Interviewer: How does the starting design, a 94-residue minibinder, sit on its target, a DUF6318 domain-containing protein from Brachybacterium?

Target: MPRRLLSAAAACTLLLGLAACGEGGDGPVTTPPPSIDISGSSDGGGDDGAASDGGGDDASPSAAPEVPAPDPADYPGMDENTPEGAEQAFRYYMVLMIWGYQTGNVEGMESREIGSCKTCAENRRIILDNSEAGLYWSATSIEDVGVVHYDSEEFDFEVGYIFVLGEHEEPNLETGELELEPATRYTTAAVMDWVDGAWKVVSVRVTAEAG

Starting design: MRKEESSYYDYLSKEEAEKLREILSKHGIKAKPKGGELYVIEPKDDRLRIKRKGNDLWLKAIIPDEDGDTYLFFFAAEDIEEMAEKVIEVIEEL

A model of the two together, with the target as the first chain:
């Protein structure tokens, strides 16, 4: 059997995996997640009214690019305690993570996590470290494939979200040089819980398929 | 929105389930329909479930690591043949 999971960004398919399982069974996203500019219902018209940079534009304090923040209006129902709301909230979270890589801003992510989510924290750490070094992803597109939920035994829902991230540039963390990343299909999963009137990510797994 | 409404969108048809079962059985994989989904029962019971949502088929897979901790994965396919291929791939990795 071809190890498609293995060939999707190598480490991700080994699922970093299975041996290194962070809590929640997620390894860190070994390739920073993709951009969110243009595509997909998740980013519909881009971050229009989000007053993109405007609406909380204090992401990176220095040379952060001006990428519009994800618009909550593109995720209808994400603030409702319904299974579909969990789906939308997880889509929004992933888009916030991508936006974080593009801007250094992790505030939206941080507010939407349970503190024990290791993958969440690891991605925020990488985003902040990159931002401190002035390293950011370029803008690109997100094309949704789909989203699904199942009941969770311990929490509220398990949510699957699959999307294609468009071609973009990411900094090589050792050299600081931008490297081109091809369009990549991401398969993501989360455990979601409704806490204090909001959906929170309990754990998340991000896996890239080889492009 | 009620859960049953979501369920309406999540059913495999009888024809879809039977076609998928037939393909999988040719590869030694036994599956059983239940509640509008298809569950793999051999070689690995209760690890893989297939359902439809919208225009896509979805596979939920629960995959253990070497220490016995389990991890949640989702895959999507556009048709029964693609889904069967994905199920076969996942099972061969287990």

Designer: Its strands lie against the target's strands. Binder W58 and F74 cover a patch around target V148 and G160, while binder K53 and K60 form salt bridges with target E87 and E158, respectively. All structures and outcomes here are computed predictions, not measurements.

Interviewer: What do you predict the binder swap I88V does to target engagement?

Designer: Probably nothing. Neither side chain, in helix 2, makes steady contact with the target. The pose shifts and binder F75 leaves target L5, at no apparent cost. The starting design remains the incumbent, our best so far.

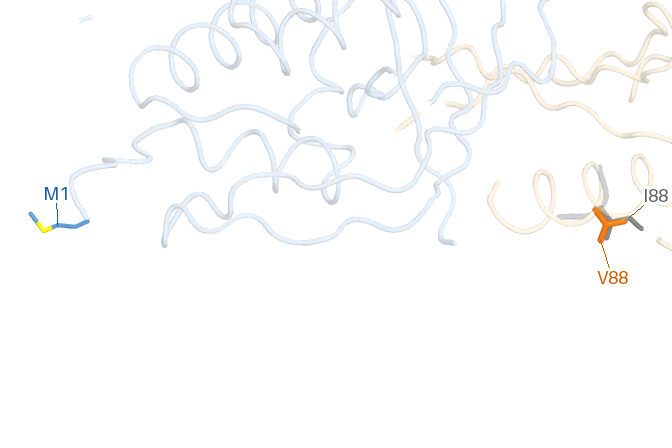
I88V near target M1, with the old side chain gray, the new one orange and the target blue. Throughout, dashed lines are the polar contacts of just the one model drawn; the description keeps to bonds found in a majority of the models.

Interviewer: Is K53L/Y71W likely to strengthen binding?

Designer: No, it is predicted to weaken it greatly. In strand 3, leucine cannot reproduce K53's salt bridge to target E87 or its hydrogen bond to the target's V147 backbone. In strand 5, tryptophan enlarges a ring that rested against target L18 and R205. This mutant cannot be placed reliably, and neither swap can be singled out.

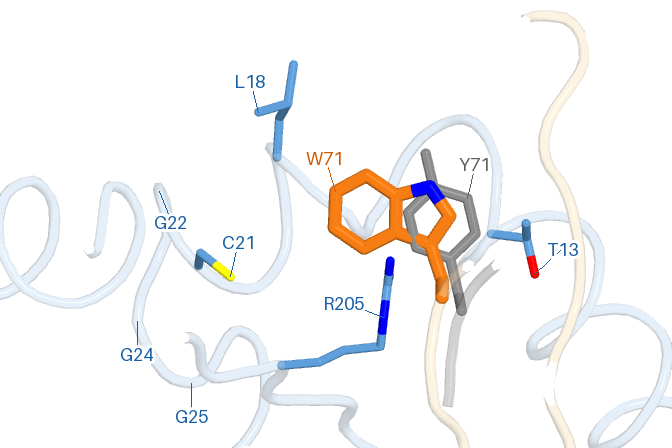
Y71W, with target residues including L18 and R205.

Interviewer: Could K53N/L72G give the binder a tighter hold?

Designer: No, a far looser hold is predicted, again without a trustworthy pose. Asparagine lacks lysine's charge and reach, while glycine removes the strand 5 side chain touching target E158 and A189. Both double mutants lose binder K53, which suggests it matters without isolating it.

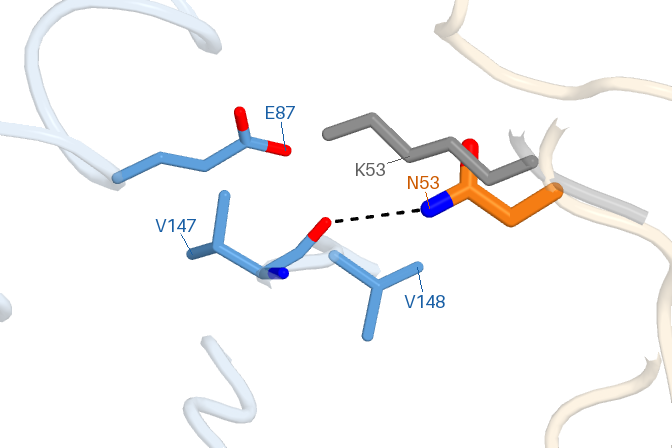
K53N, with target E87, V147 and V148.

Interviewer: Is binding lower or higher after F73L?

Designer: Higher, by prediction, so this mutant becomes the incumbent. The strand 5 phenylalanine leans on target R205, whereas leucine only grazes R205 and T207. Lighter contact doesn't explain the gain, though a smaller side chain may let the binder settle differently.

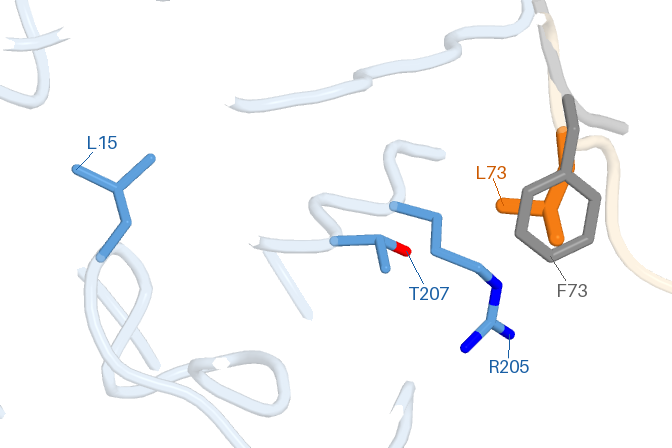
F73L, with target L15, R205 and T207.

Interviewer: Does D56L strengthen or weaken the complex?

Designer: It strengthens the modelled complex, and joins F73L in the incumbent. Aspartate in strand 4 has no lasting partner, but leucine reaches target V145. A nonpolar side chain plausibly suits that valine better than a charge that prefers water.

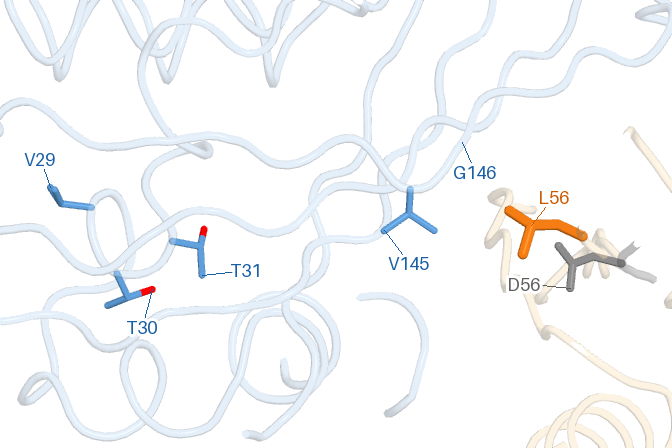
D56L, with target residues including V145 and G146.

Interviewer: What consequence do you expect from A76D?

Designer: Probably weaker engagement. Alanine in strand 5 just brushes target I162 and R185. Aspartate presses against the isoleucine and forms a salt bridge with the arginine, but that pairing may not repay the cost of crowding a charge against a nonpolar surface.

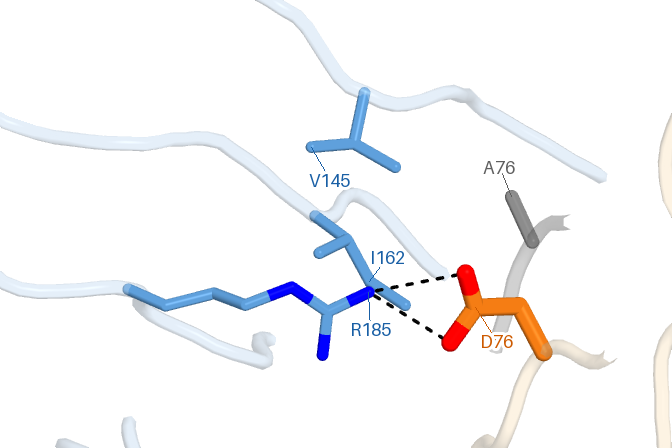
A76D, with target V145, I162 and R185.

Interviewer: Is K51L likely to improve binding?

Designer: No, it is expected to weaken it. Leucine in strand 3 still touches target Y150, but loses lysine's hydrogen bond to the backbone of target H149. That bond seems worth more than the packing gained elsewhere as the pose shifts.

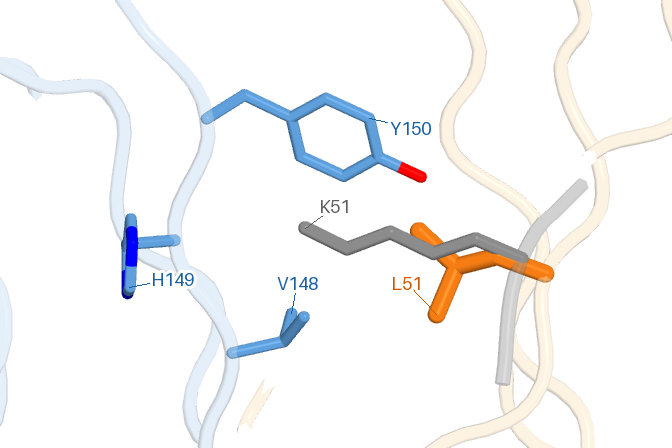
K51L, with target V148, H149 and Y150.

Interviewer: Could L73E tighten the hold?

Designer: No, the predicted hold stays similar, so leucine stays. In the incumbent's model it rests against target R205, while glutamate only skims R205 and T207. No salt bridge appears: placing opposite charges near each other doesn't ensure that they pair.

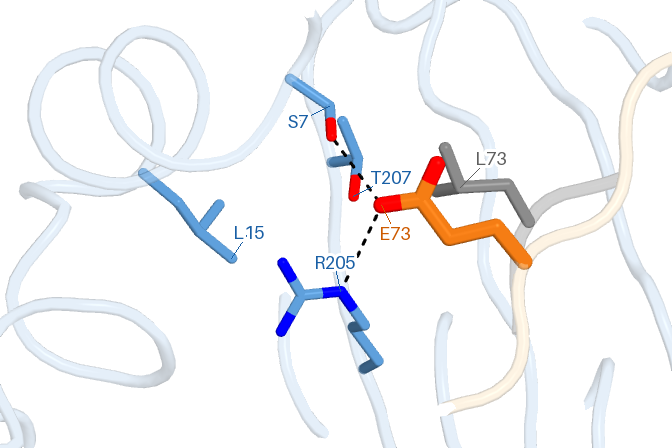
L73E, with target S7, L15, R205 and T207.

Interviewer: Does binding end up lower or higher with F74H?

Designer: Lower, according to the prediction. This strand 5 phenylalanine spreads across the middle of the site. Histidine keeps target Y150, G160 and A189 but loses V148, E158 and V159, so a smaller, more polar ring apparently covers the patch less well.

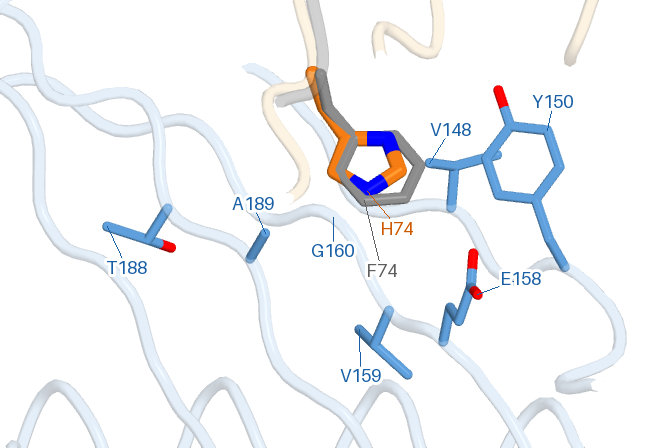
F74H, with target residues including V148, Y150, G160 and A189.

Interviewer: Does K60V/L73E make the complex stronger or weaker?

Designer: Much weaker, as computed. Valine in strand 4 retains contact with target Y150 but gives up the salt bridge to target E158, and binder E73 again hardly reaches target R205. Since L73E alone is about neutral, losing the lysine is the likelier cause.

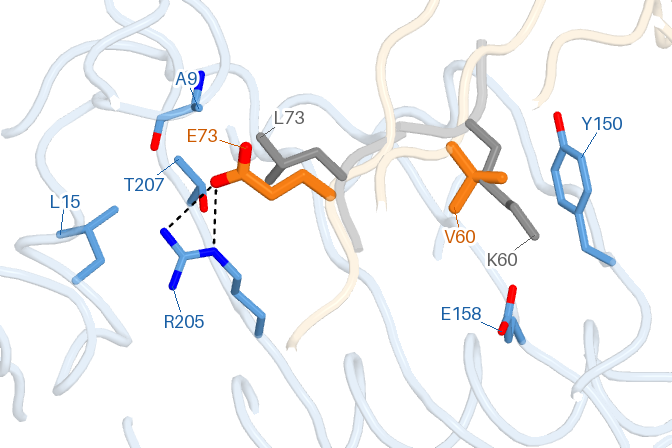
K60V/L73E, with target residues including Y150, E158 and R205.

Interviewer: What is your prediction for L72S/K86I?

Designer: Probably stronger engagement, and both swaps enter the incumbent. Serine replaces leucine's packing against target E158 with a hydrogen bond, a sensible match for a carboxylate. Binder F74 leaves target V148 but gains a backbone hydrogen bond to target T187. Binder position 86, in helix 2, has no steady contact before or after. Serine offers the more visible explanation, but neither swap is tested alone.

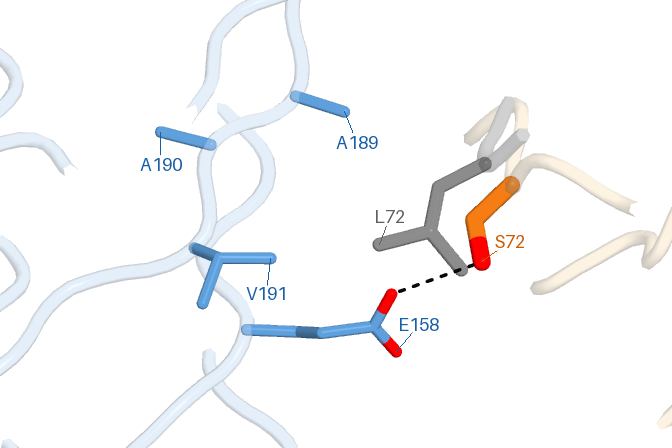
L72S, with target E158, A189, A190 and V191.

Interviewer: Is K51I/A76I predicted to strengthen binding?

Designer: No, it is expected to weaken it greatly. Binder I51 keeps target Y150 but loses the hydrogen bond to H149. Binder I76 meets target I162 but loses the backbone hydrogen bond that alanine now makes to target R185. The bond to target T187 and the contact with target V145 also go. Either swap could contribute.

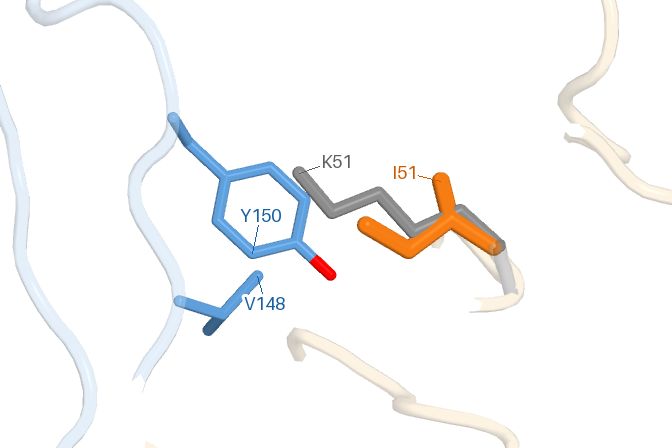
K51I, with target V148 and Y150 and the old binder laid onto the new pose.

Interviewer: Could F75K produce a firmer hold?

Designer: No, a looser one is expected. Phenylalanine in strand 5 only brushes target L5, I162 and E209, and lysine only I162. Yet its binder neighbours F74 and A76 lose their backbone bonds to the target, and binder E93 leaves target L6. The ring may help position the strand.

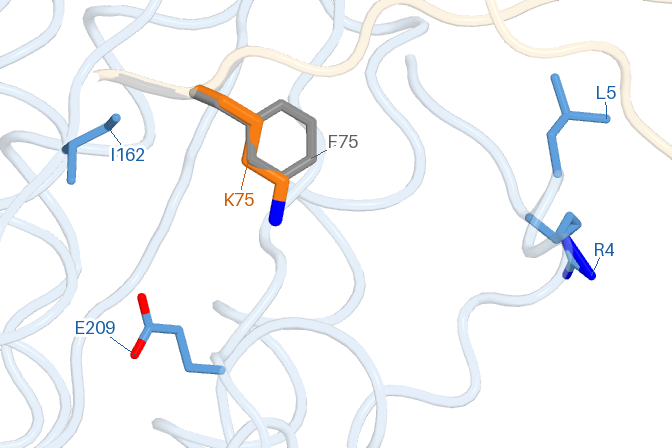
F75K, with target R4, L5, I162 and E209.

Interviewer: Is binding higher or lower after R49Q/L56K?

Designer: Much lower, in the prediction. Glutamine in strand 3 still touches target Y150, and lysine still touches target V145, but the backbone bonds to target T187 and R185 disappear. A charge beside the valine may be unfavorable, consistent with D56L, though losing the arginine could matter too.

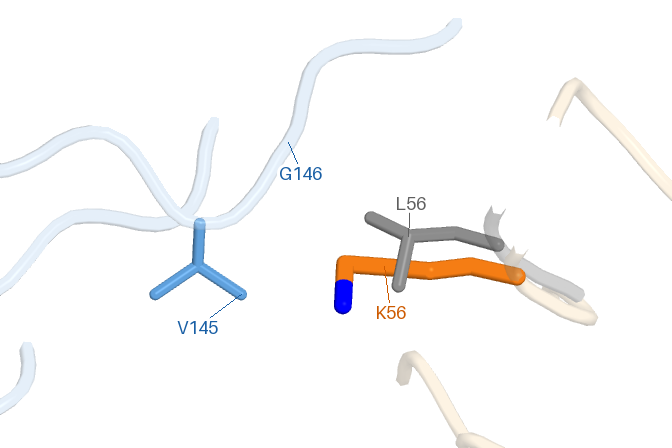
L56K, with target V145 and G146.

Interviewer: Does Y71E strengthen or weaken the complex?

Designer: It is predicted to weaken it greatly. Glutamate keeps tyrosine's contact with target R205 and adds a salt bridge, yet farther along strand 5 the backbone bonds to target T187 and R185 vanish. The charge pair seems a poor substitute for the ring and those bonds.

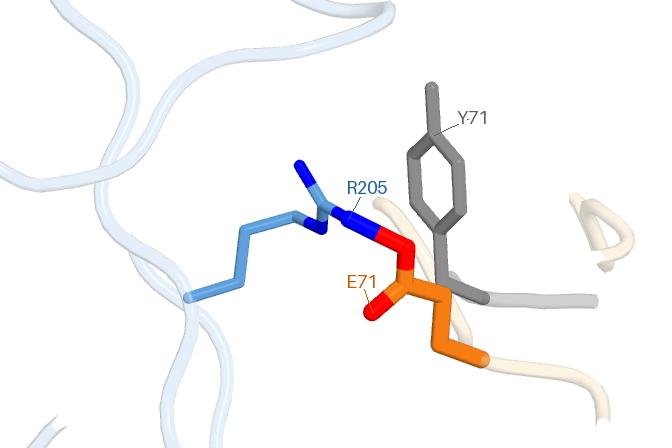
Y71E, with target R205.

Interviewer: How do you expect A76V to affect engagement?

Designer: It probably weakens it. Valine rests against target I162, and binder F74 regains target V148 and E158, but the same backbone bonds are lost. Together with the aspartate and isoleucine mutants, this suggests there is little room beyond alanine here.

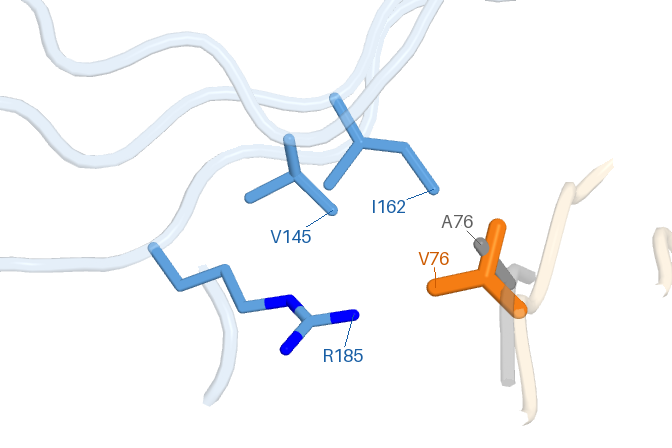
A76V, with target V145, I162 and R185.

Interviewer: Which design comes out best overall?

Designer: The one carrying D56L/L72S/F73L/K86I. It has a confidently modelled interface and is predicted to bind far better than the starting design.

Its sequence: MRKEESSYYDYLSKEEAEKLREILSKHGIKAKPKGGELYVIEPKDDRLRIKRKGNLLWLKAIIPDEDGDTYSLFFAAEDIEEMAEIVIEVIEEL

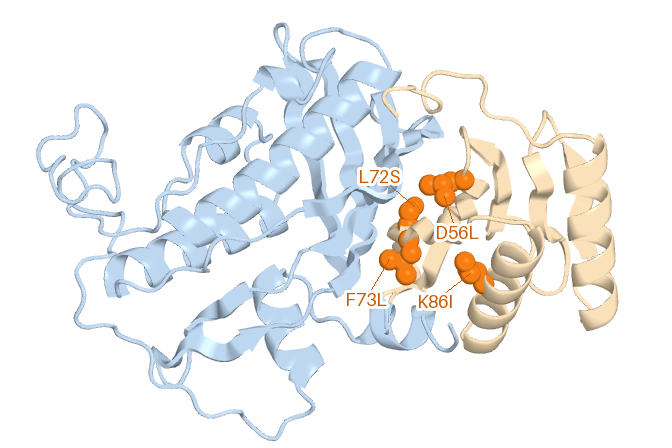
The whole final complex, with the target pale blue, the binder pale orange and the side chains that differ from the start as orange spheres.

Interviewer: What does this target want from a binder?

Designer: The predictions favor an aromatic centre with specific polar bonds around it. Binder F74 covers target Y150, G160 and A189, alongside binder W58, which is never varied. Lysines at binder positions 51 and 60, and probably 53, suit the target's H149 backbone, E158 and E87, respectively. Leucine at binder position 56 suits target V145.

Along binder strand 5, they favor tyrosine at 71, leucine or glutamate over phenylalanine at 73, phenylalanine at 75 and alanine at 76. Serine at 72 is supported only together with I86. They argue against replacing those lysines with nonpolar residues, making position 74 more polar, enlarging 76, or gaining side-chain contacts at the expense of the backbone bonds to target T187 and R185.